Designing a minibinder for a GNAT family acetyltransferase

The target is a GNAT family acetyltransferase from Eubacteriales.

Target sequence: MKHHGYTQPIHNFIEIQKKRQAERRLPFGTGGVMDKQLTIRDFHLGDREEFIRMQVDFYSSTATLHGLSPQQSREIFDQTVRINPYARGLILESGGEIVGYAHLSFTHSNEVCGMVLLIEELYLKPEHQGKGFGSQVFDWLFEEYRGKVKRFRLEVTKVNDGAIRLYKRRGFEELDYLQMVWDDK

Starting binder: MSDSDDENSITDEEREEILELIRKAKKEDIEAARRLFRETLMFFMANGLDKDAEEMMEIANKELD

Predicted complex (target, then binder):
């Protein structure tokens, strides 16, 4: 067998995972210290109807030029609740009550030589805004993806001063590229 | 030396090793199995193993149901 060490990444990955299983009691992702108010978890099938209401509300107010139908939201949920490498849906809870959600996507970028996490949507129900939950979501994301992604990205409108202030406090900076799109008809 | 089509895929043995790790995790904690599966898919995407990611996604999601 002649290898120049280039098959090492998959073998190293497997050996790392074997070691983690042998050590037990250190599941990754539990390092998020949410011992205050916010609990963050993955989508369950039982969340579907609540998610649809929240996502339709997110798209109905100020974030987009047009709404999102409940049927489109259902399709998004069904694509996301199944584990896949492209998207992750998170439910935000406080006191046993759903207070919002986050919808993430992932892509590879040569510019950073690794994976990029896009925060596509971050939604808090109106009665739960202004309570520091947004900042707790970012703390959780940074810890959950430490060493796993090279860049976090998001988009925010210029008029969303509150969100912009939050992102800058978390260390986000403007990315100086012009975005352009071509849509398939 | 140029086996151009083999450079972008894991072996059957490597795939089965990963699946056994997921199955072992599932016996102890379904959430640990889901996290390992998610990390595996991210590893595949980061290393240009997109076809392996799609195949693993189909197999492992069925086993985690």
């Amino acid at each position: 067998m002649k290898h120049h060490g280039y098959t090492q990444p998959i073998h190293n990955f497997i050996e790392i995972q074997k070691k983690r299983q042998a050590e037990r009691r250190l599941p990754f992702g539990t390092g998020g210290v949410m011992d205050k108010q916010l609990t963050i978890r993955d989508f369950h099938l039982g969340d579907r109807e609540e998610f649809i209401r929240m996502q339709v509300d997110f798209y109905s107010s100020t974030a987009t030029l047009h709404g999102l139908s409940p049927q489109q939201s259902r399709e998004i949920f069904d694509q996301t609740v199944r584990i896949n490498p492209y998207a992750r849906g998170l439910i935000l809870e406080s006191g046993g009550e759903i207070v919002g959600y986050a919808h993430l996507s992932f892509t590879h970028s040569n510019e950073v030589c690794g994976m990029v996490l896009l925060i596509e949507e971050l939604y808090l129900k109106p009665e739960h805004q202004g309570k520091g939950f947004g900042s707790q979501v970012f703390d959780w994301l940074f810890e959950e993806y430490r060493g796993k992604v090279k860049r976090f990205r998001l988009e925010v409108t210029k008029v969303n001063d509150g969100a912009i202030r939050l992102y800058k406090r978390r260390g986000f900076e403007e990315l100086d590229y012009l975005q352009m799109v071509w849509d398939d008809k | 030396m140029s086996d151009s089509d083999d450079e972008n895929s894991i072996t059957d043995e490597e795939r089965e090793e990963i699946l056994e790790l997921i199955r072992k995790a599932k016996k102890e904690d379904i959430e640990a199995a889901r996290r390992l599966f998610r990390e595996t898919l991210m590893f595949f995407m980061a290393n240009g193993l997109d076809k392996d990611a799609e195949e693993m996604m189909e197999i492992a999601n069925k086993e985690l149901d």

All structures and binding effects described here are predicted by computer, not measured at the bench.

The first candidate changes K to P at position 24, where the lysine in the binder's first helix rests against target Q21. In silico it severely underperforms the starting design, which is the reference until something improves on it. No reliable binding arrangement emerges, probably because proline disrupts the helix as well as removing the lysine's contact.

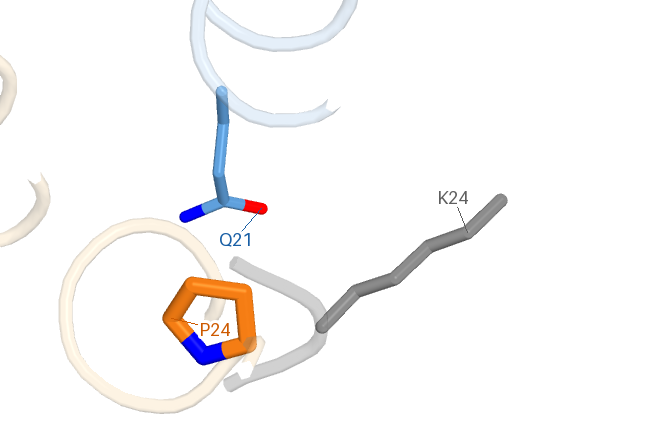
K to P at position 24 beside target Q21, with the old side chain gray, the new one orange and target residues blue. Dashes in these pictures mark polar contacts in a single prediction; some don't hold up in repeat predictions, and the text doesn't count them.

R to E at position 38, in the second helix, replaces an arginine that forms a salt bridge with target D42 and lies against the like-charged target R88. The mutation is predicted to destabilize the complex greatly, leaving the binder's placement uncertain. Repulsion from D42 likely outweighs any attraction to R88.

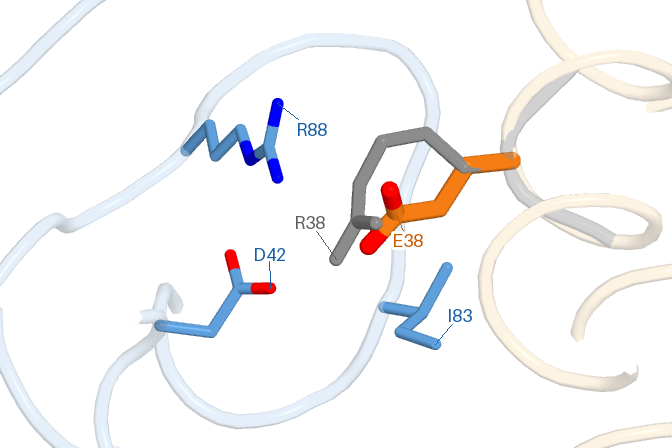
R to E at position 38, overlaid on the reference pose, with target D42, I83 and R88.

M to L at position 42 alters a second-helix residue nestled among target F106, Y145 and K148. This candidate outperforms the reference in silico and takes its place. Leucine keeps those neighbors and adds target M115, while binder E28 gains a salt bridge to target R24 and binder R38 reaches target I83. A less flexible hydrophobic side chain may fit this partly aromatic patch better.

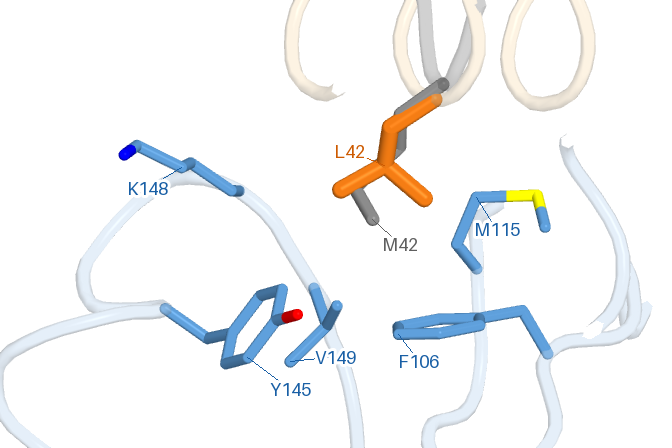
M to L at position 42 among target F106, M115, Y145, K148 and V149.

E to V at position 13 replaces a first-helix glutamate with no lasting target contact. Predicted stability is about the same, so the reference stays. Valine finds no partner either, and a new salt bridge from binder R35 to target E144 brings no evident benefit.

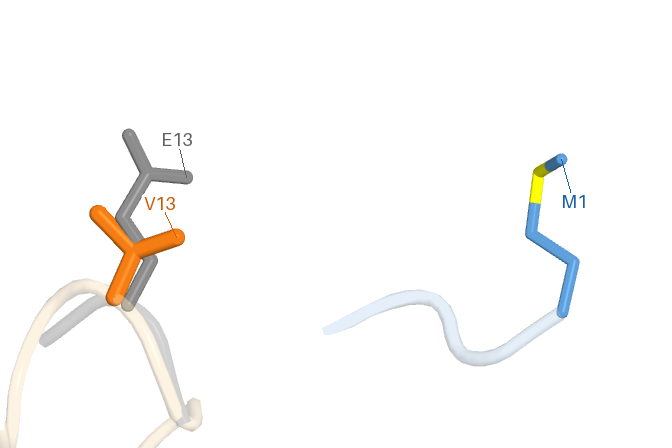
E to V at position 13, shown with target M1.

In the second helix, R to W at position 34 swaps an arginine that leans on target I83. The candidate underperforms badly in silico and cannot be placed with confidence. A rigid indole may be too bulky where a flexible chain fits.

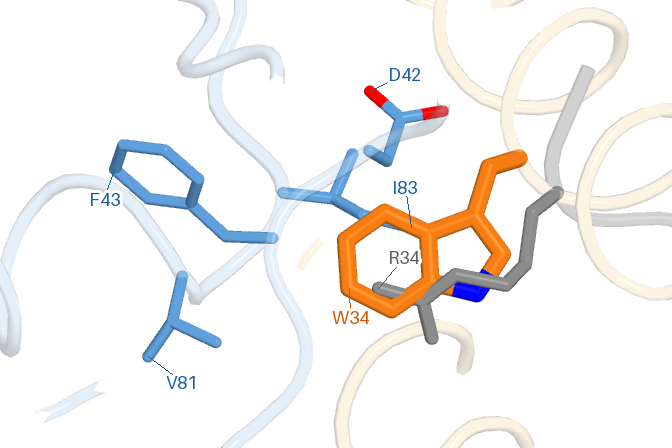
R to W at position 34 with target D42, F43, V81 and I83.

N to Y at position 61 changes a third-helix asparagine that touches target R82 and hydrogen bonds to the backbone of target I83. It is predicted to destabilize the complex. Tyrosine keeps the hydrogen bond but trades contact with R82 for contact with I83, and its ring may be too large to sit comfortably.

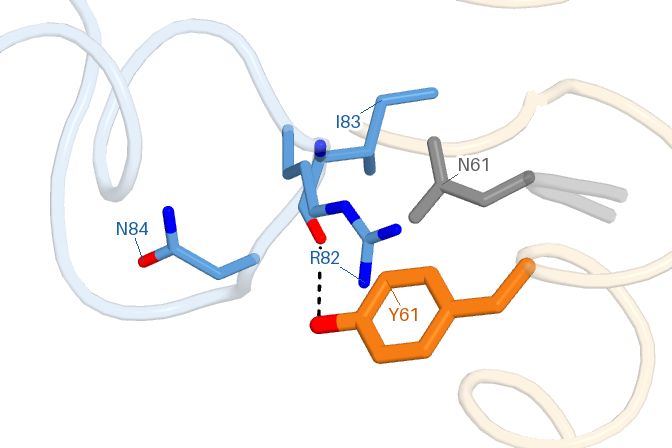
N to Y at position 61 near target R82, I83 and N84.

The next candidate combines E to W at position 14, I to V at position 18 and M to H at position 57. Binder E14 touches target I10, H11 and I14, hydrogen bonding to H11; binder I18 meets target I14, and binder M57 meets target N84. The trio underperforms by a wide margin in silico. With no dependable structure, the loss cannot be assigned to one mutation.

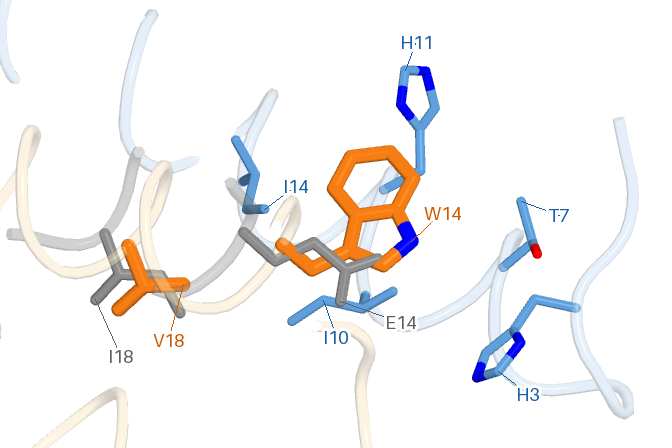
E to W at position 14 and I to V at position 18, with target H3, T7, I10, H11 and I14.

M to F at position 45 replaces a second-helix methionine lying across target P85, Y86 and M115. Strong destabilization is predicted, with no settled binding mode. Both residues are hydrophobic, so shape is the likely problem: methionine can bend where a flat ring cannot.

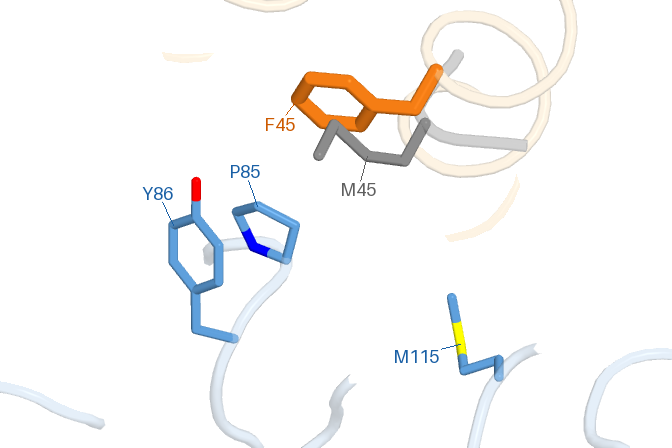
M to F at position 45 beside target P85, Y86 and M115.

N to V at position 8, L to F at position 21 and R to N at position 34 come together. Binder N8, in a loop, hydrogen bonds to target Y6; binder L21 touches target K18 and Q21, and binder R34 touches target I83. This candidate heavily underperforms in silico, and its contacts are unresolved. Losing R34 again is suggestive, but either accompanying mutation could be responsible.

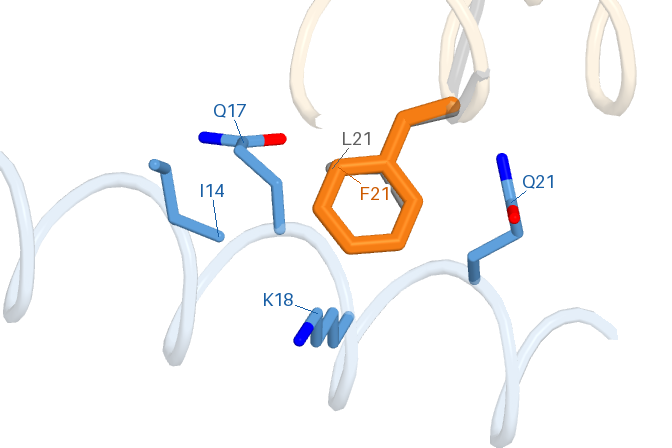
L to F at position 21, overlaid on the reference pose, with target I14, Q17, K18 and Q21.

Another candidate joins E to F at position 28, E to D at position 39 and L to F at position 41. Binder E28 pairs with target R24, binder E39 bridges target R20 and K148 and hydrogen bonds to target Q17, and binder L41 covers target N84 and P85. The set is predicted to destabilize the complex severely and yields no trustworthy arrangement. Aspartate may fall short of its partners, or the rings may crowd the interface; the effects are not separated.

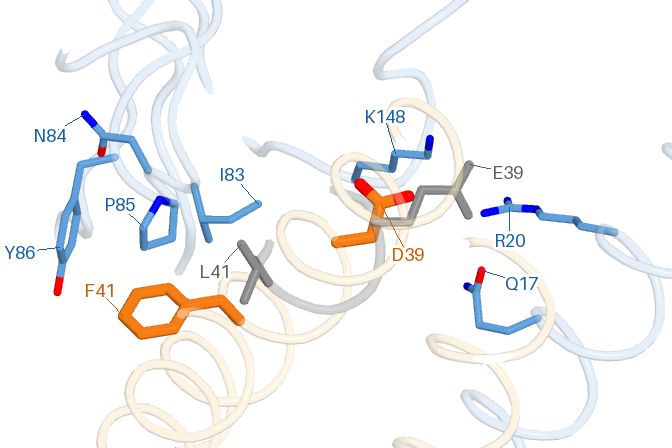
E to D at position 39 and L to F at position 41, with target Q17, R20, I83, N84, P85, Y86 and K148.

L to Q at position 36 changes a second-helix leucine resting on target Q17. In silico the candidate underperforms sharply, with no clear docking position. A polar amide may be poorly tolerated where leucine supplies nonpolar packing.

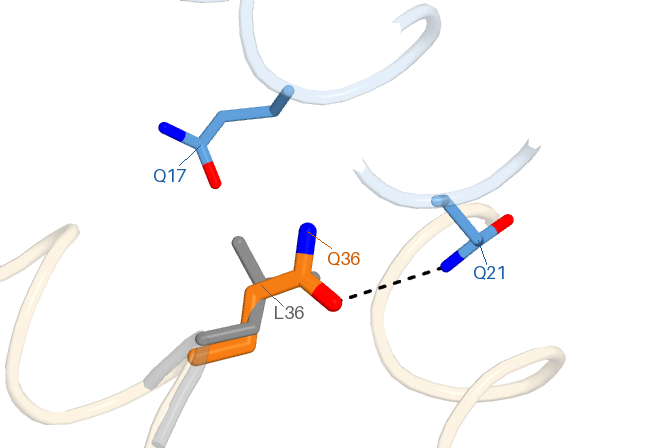
L to Q at position 36 near target Q17 and Q21.

E to A at position 13 returns to the glutamate without a steady partner. The candidate performs on a par with the reference in silico and is not kept. Alanine makes no lasting contact, and the salt bridge from binder E28 to target R24 disappears, suggesting that this pairing matters little.

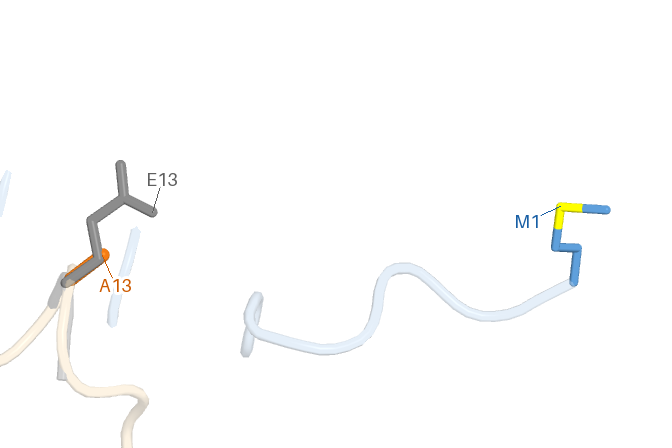
E to A at position 13, shown with target M1.

In the binder's opening loop, E to T at position 7 replaces a residue that only grazes target H4. Predicted stability is essentially unchanged, and the reference stands. Threonine has no steady partner, but there was probably little to lose.

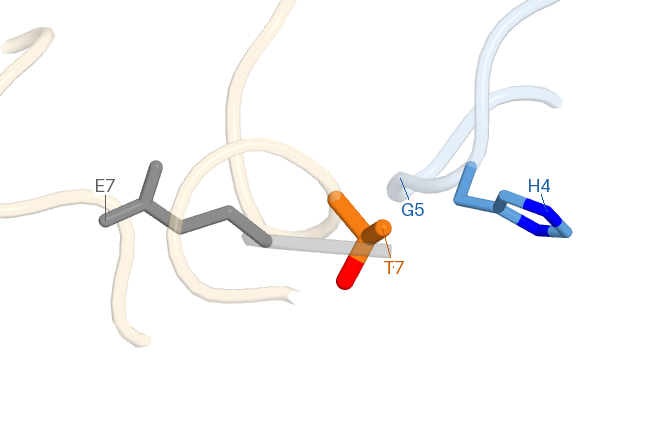
E to T at position 7 near target H4 and G5.

F to L at position 37 exchanges a second-helix ring that sits against target I83. The mutation is predicted to stabilize the complex and joins L42 in the new reference. Leucine still meets I83, while binder E14 loses its hydrogen bond to target H11. These contacts do not explain the gain, though a smaller side chain may pack more easily.

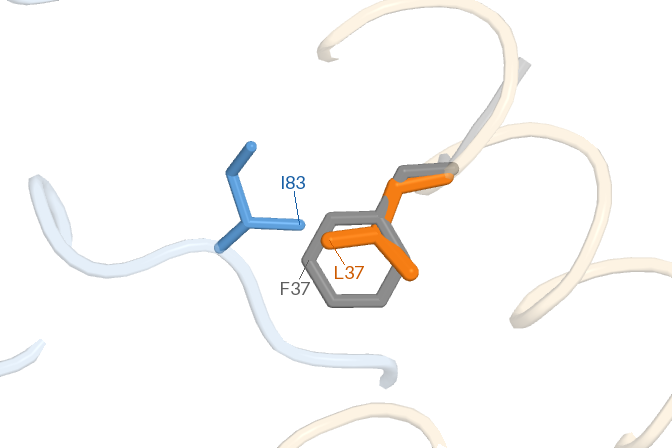
F to L at position 37 beside target I83.

Next come E to F at position 14, R to K at position 35 and R to L at position 38. Binder E14 touches target I10 and I14, binder R35 has no steady partner, and binder R38 pairs with target D42 while contacting target I83 and R88. The combination greatly underperforms in silico, leaving the interface undefined. Losing the D42 salt bridge is a plausible cause, consistent with the earlier charge reversal, but is not isolated here.

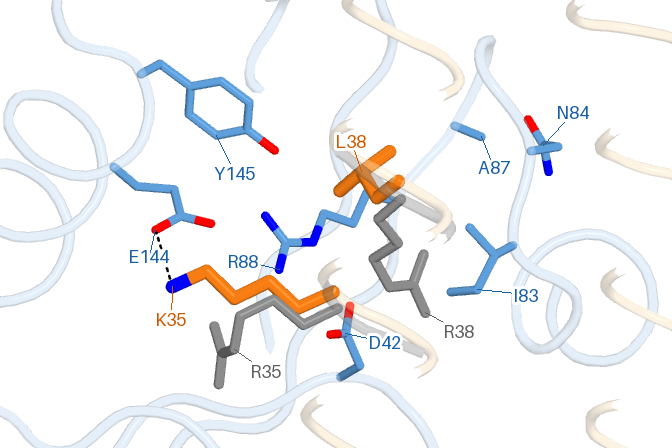
R to L at position 38 and R to K at position 35, with target residues including D42, I83, R88 and E144.

N to Q at position 61 lengthens the amide that hydrogen bonds to the backbone of target I83. This candidate underperforms in silico, although glutamine retains the bond and adds packing against target R82 and I83. Together with the tyrosine result, this suggests that a short side chain suits the site best.

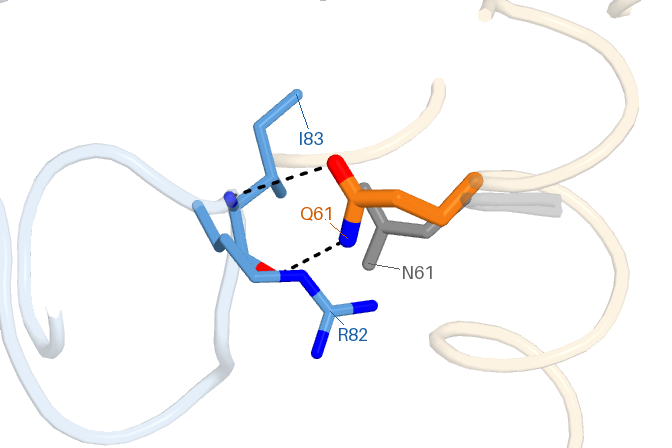
N to Q at position 61 near target R82 and I83.

F to I at position 43, M to A at position 57 and L to I at position 64 are tried together. Binder F43 contacts target P9, I10 and F13, binder M57 touches target N84, and binder L64 has no lasting target contact. The candidate outperforms the reference in silico and replaces it. Binder I43 keeps target I10 and F13, binder A57 only brushes target I83, N84 and P85, and binder I64 remains unengaged. Binder L36 and E39 now reach target F13, while binder E17 approaches the like-charged target E15. Smaller side chains may let the helices settle closer, but no single mutation can take the credit.

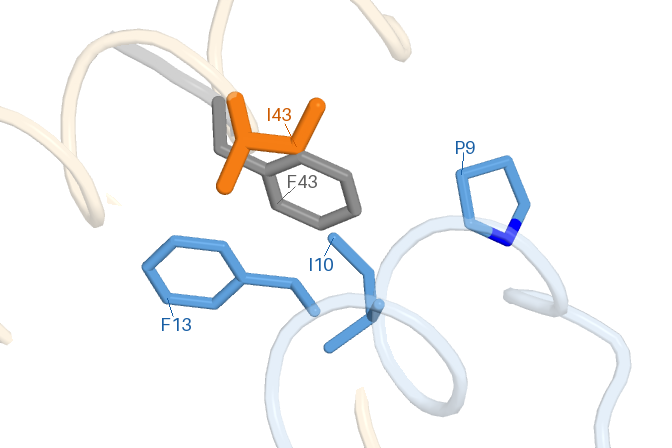
F to I at position 43 with target P9, I10 and F13.

That candidate is the best overall, and it far outperforms the starting design in silico. It carries L37, L42, I43, A57 and I64.

Final binder: MSDSDDENSITDEEREEILELIRKAKKEDIEAARRLLRETLLIFMANGLDKDAEEMAEIANKEID

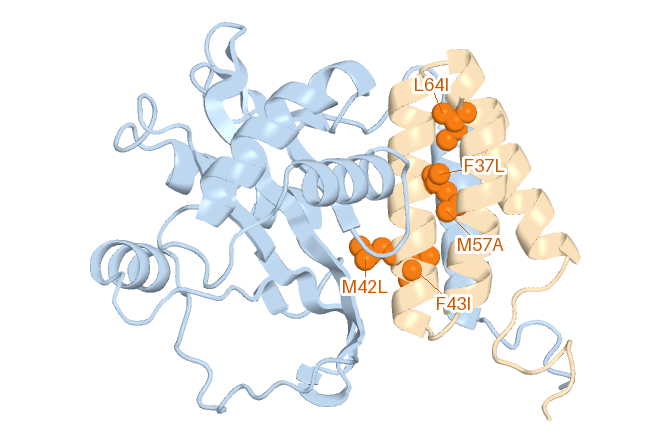
The final complex, with the target pale blue, the binder pale orange and side chains that differ from the start as orange spheres.

Against this target, the predictions favor a second helix bearing medium-sized aliphatic side chains. Binder L36 and I43 meet target F13, binder L37 meets target I83, binder L41 and M45 gather around target P85, and binder L42 sits among target F106, M115, Y145 and K148. They also favor keeping long charged residues alongside these: binder R38 for target D42, binder E39 for target R20 and K148, and binder R34 against target I83. The first helix lays E14, I18, L21 and K24 along the target helix bearing I14 and Q21, and the third offers a short amide, N61, to the backbone of target I83. Support for binder positions 14, 18, 21, 39, 41 and 43 comes only from modelled contacts and combined mutations.

The predictions disfavor proline at binder position 24, a negative charge at 38, glutamine at 36, aromatic rings at 34 or 45, and larger residues at 61, while positions 7 and 13 appear tolerant. Overall, they reward a comfortable hydrophobic fit more than added bulk.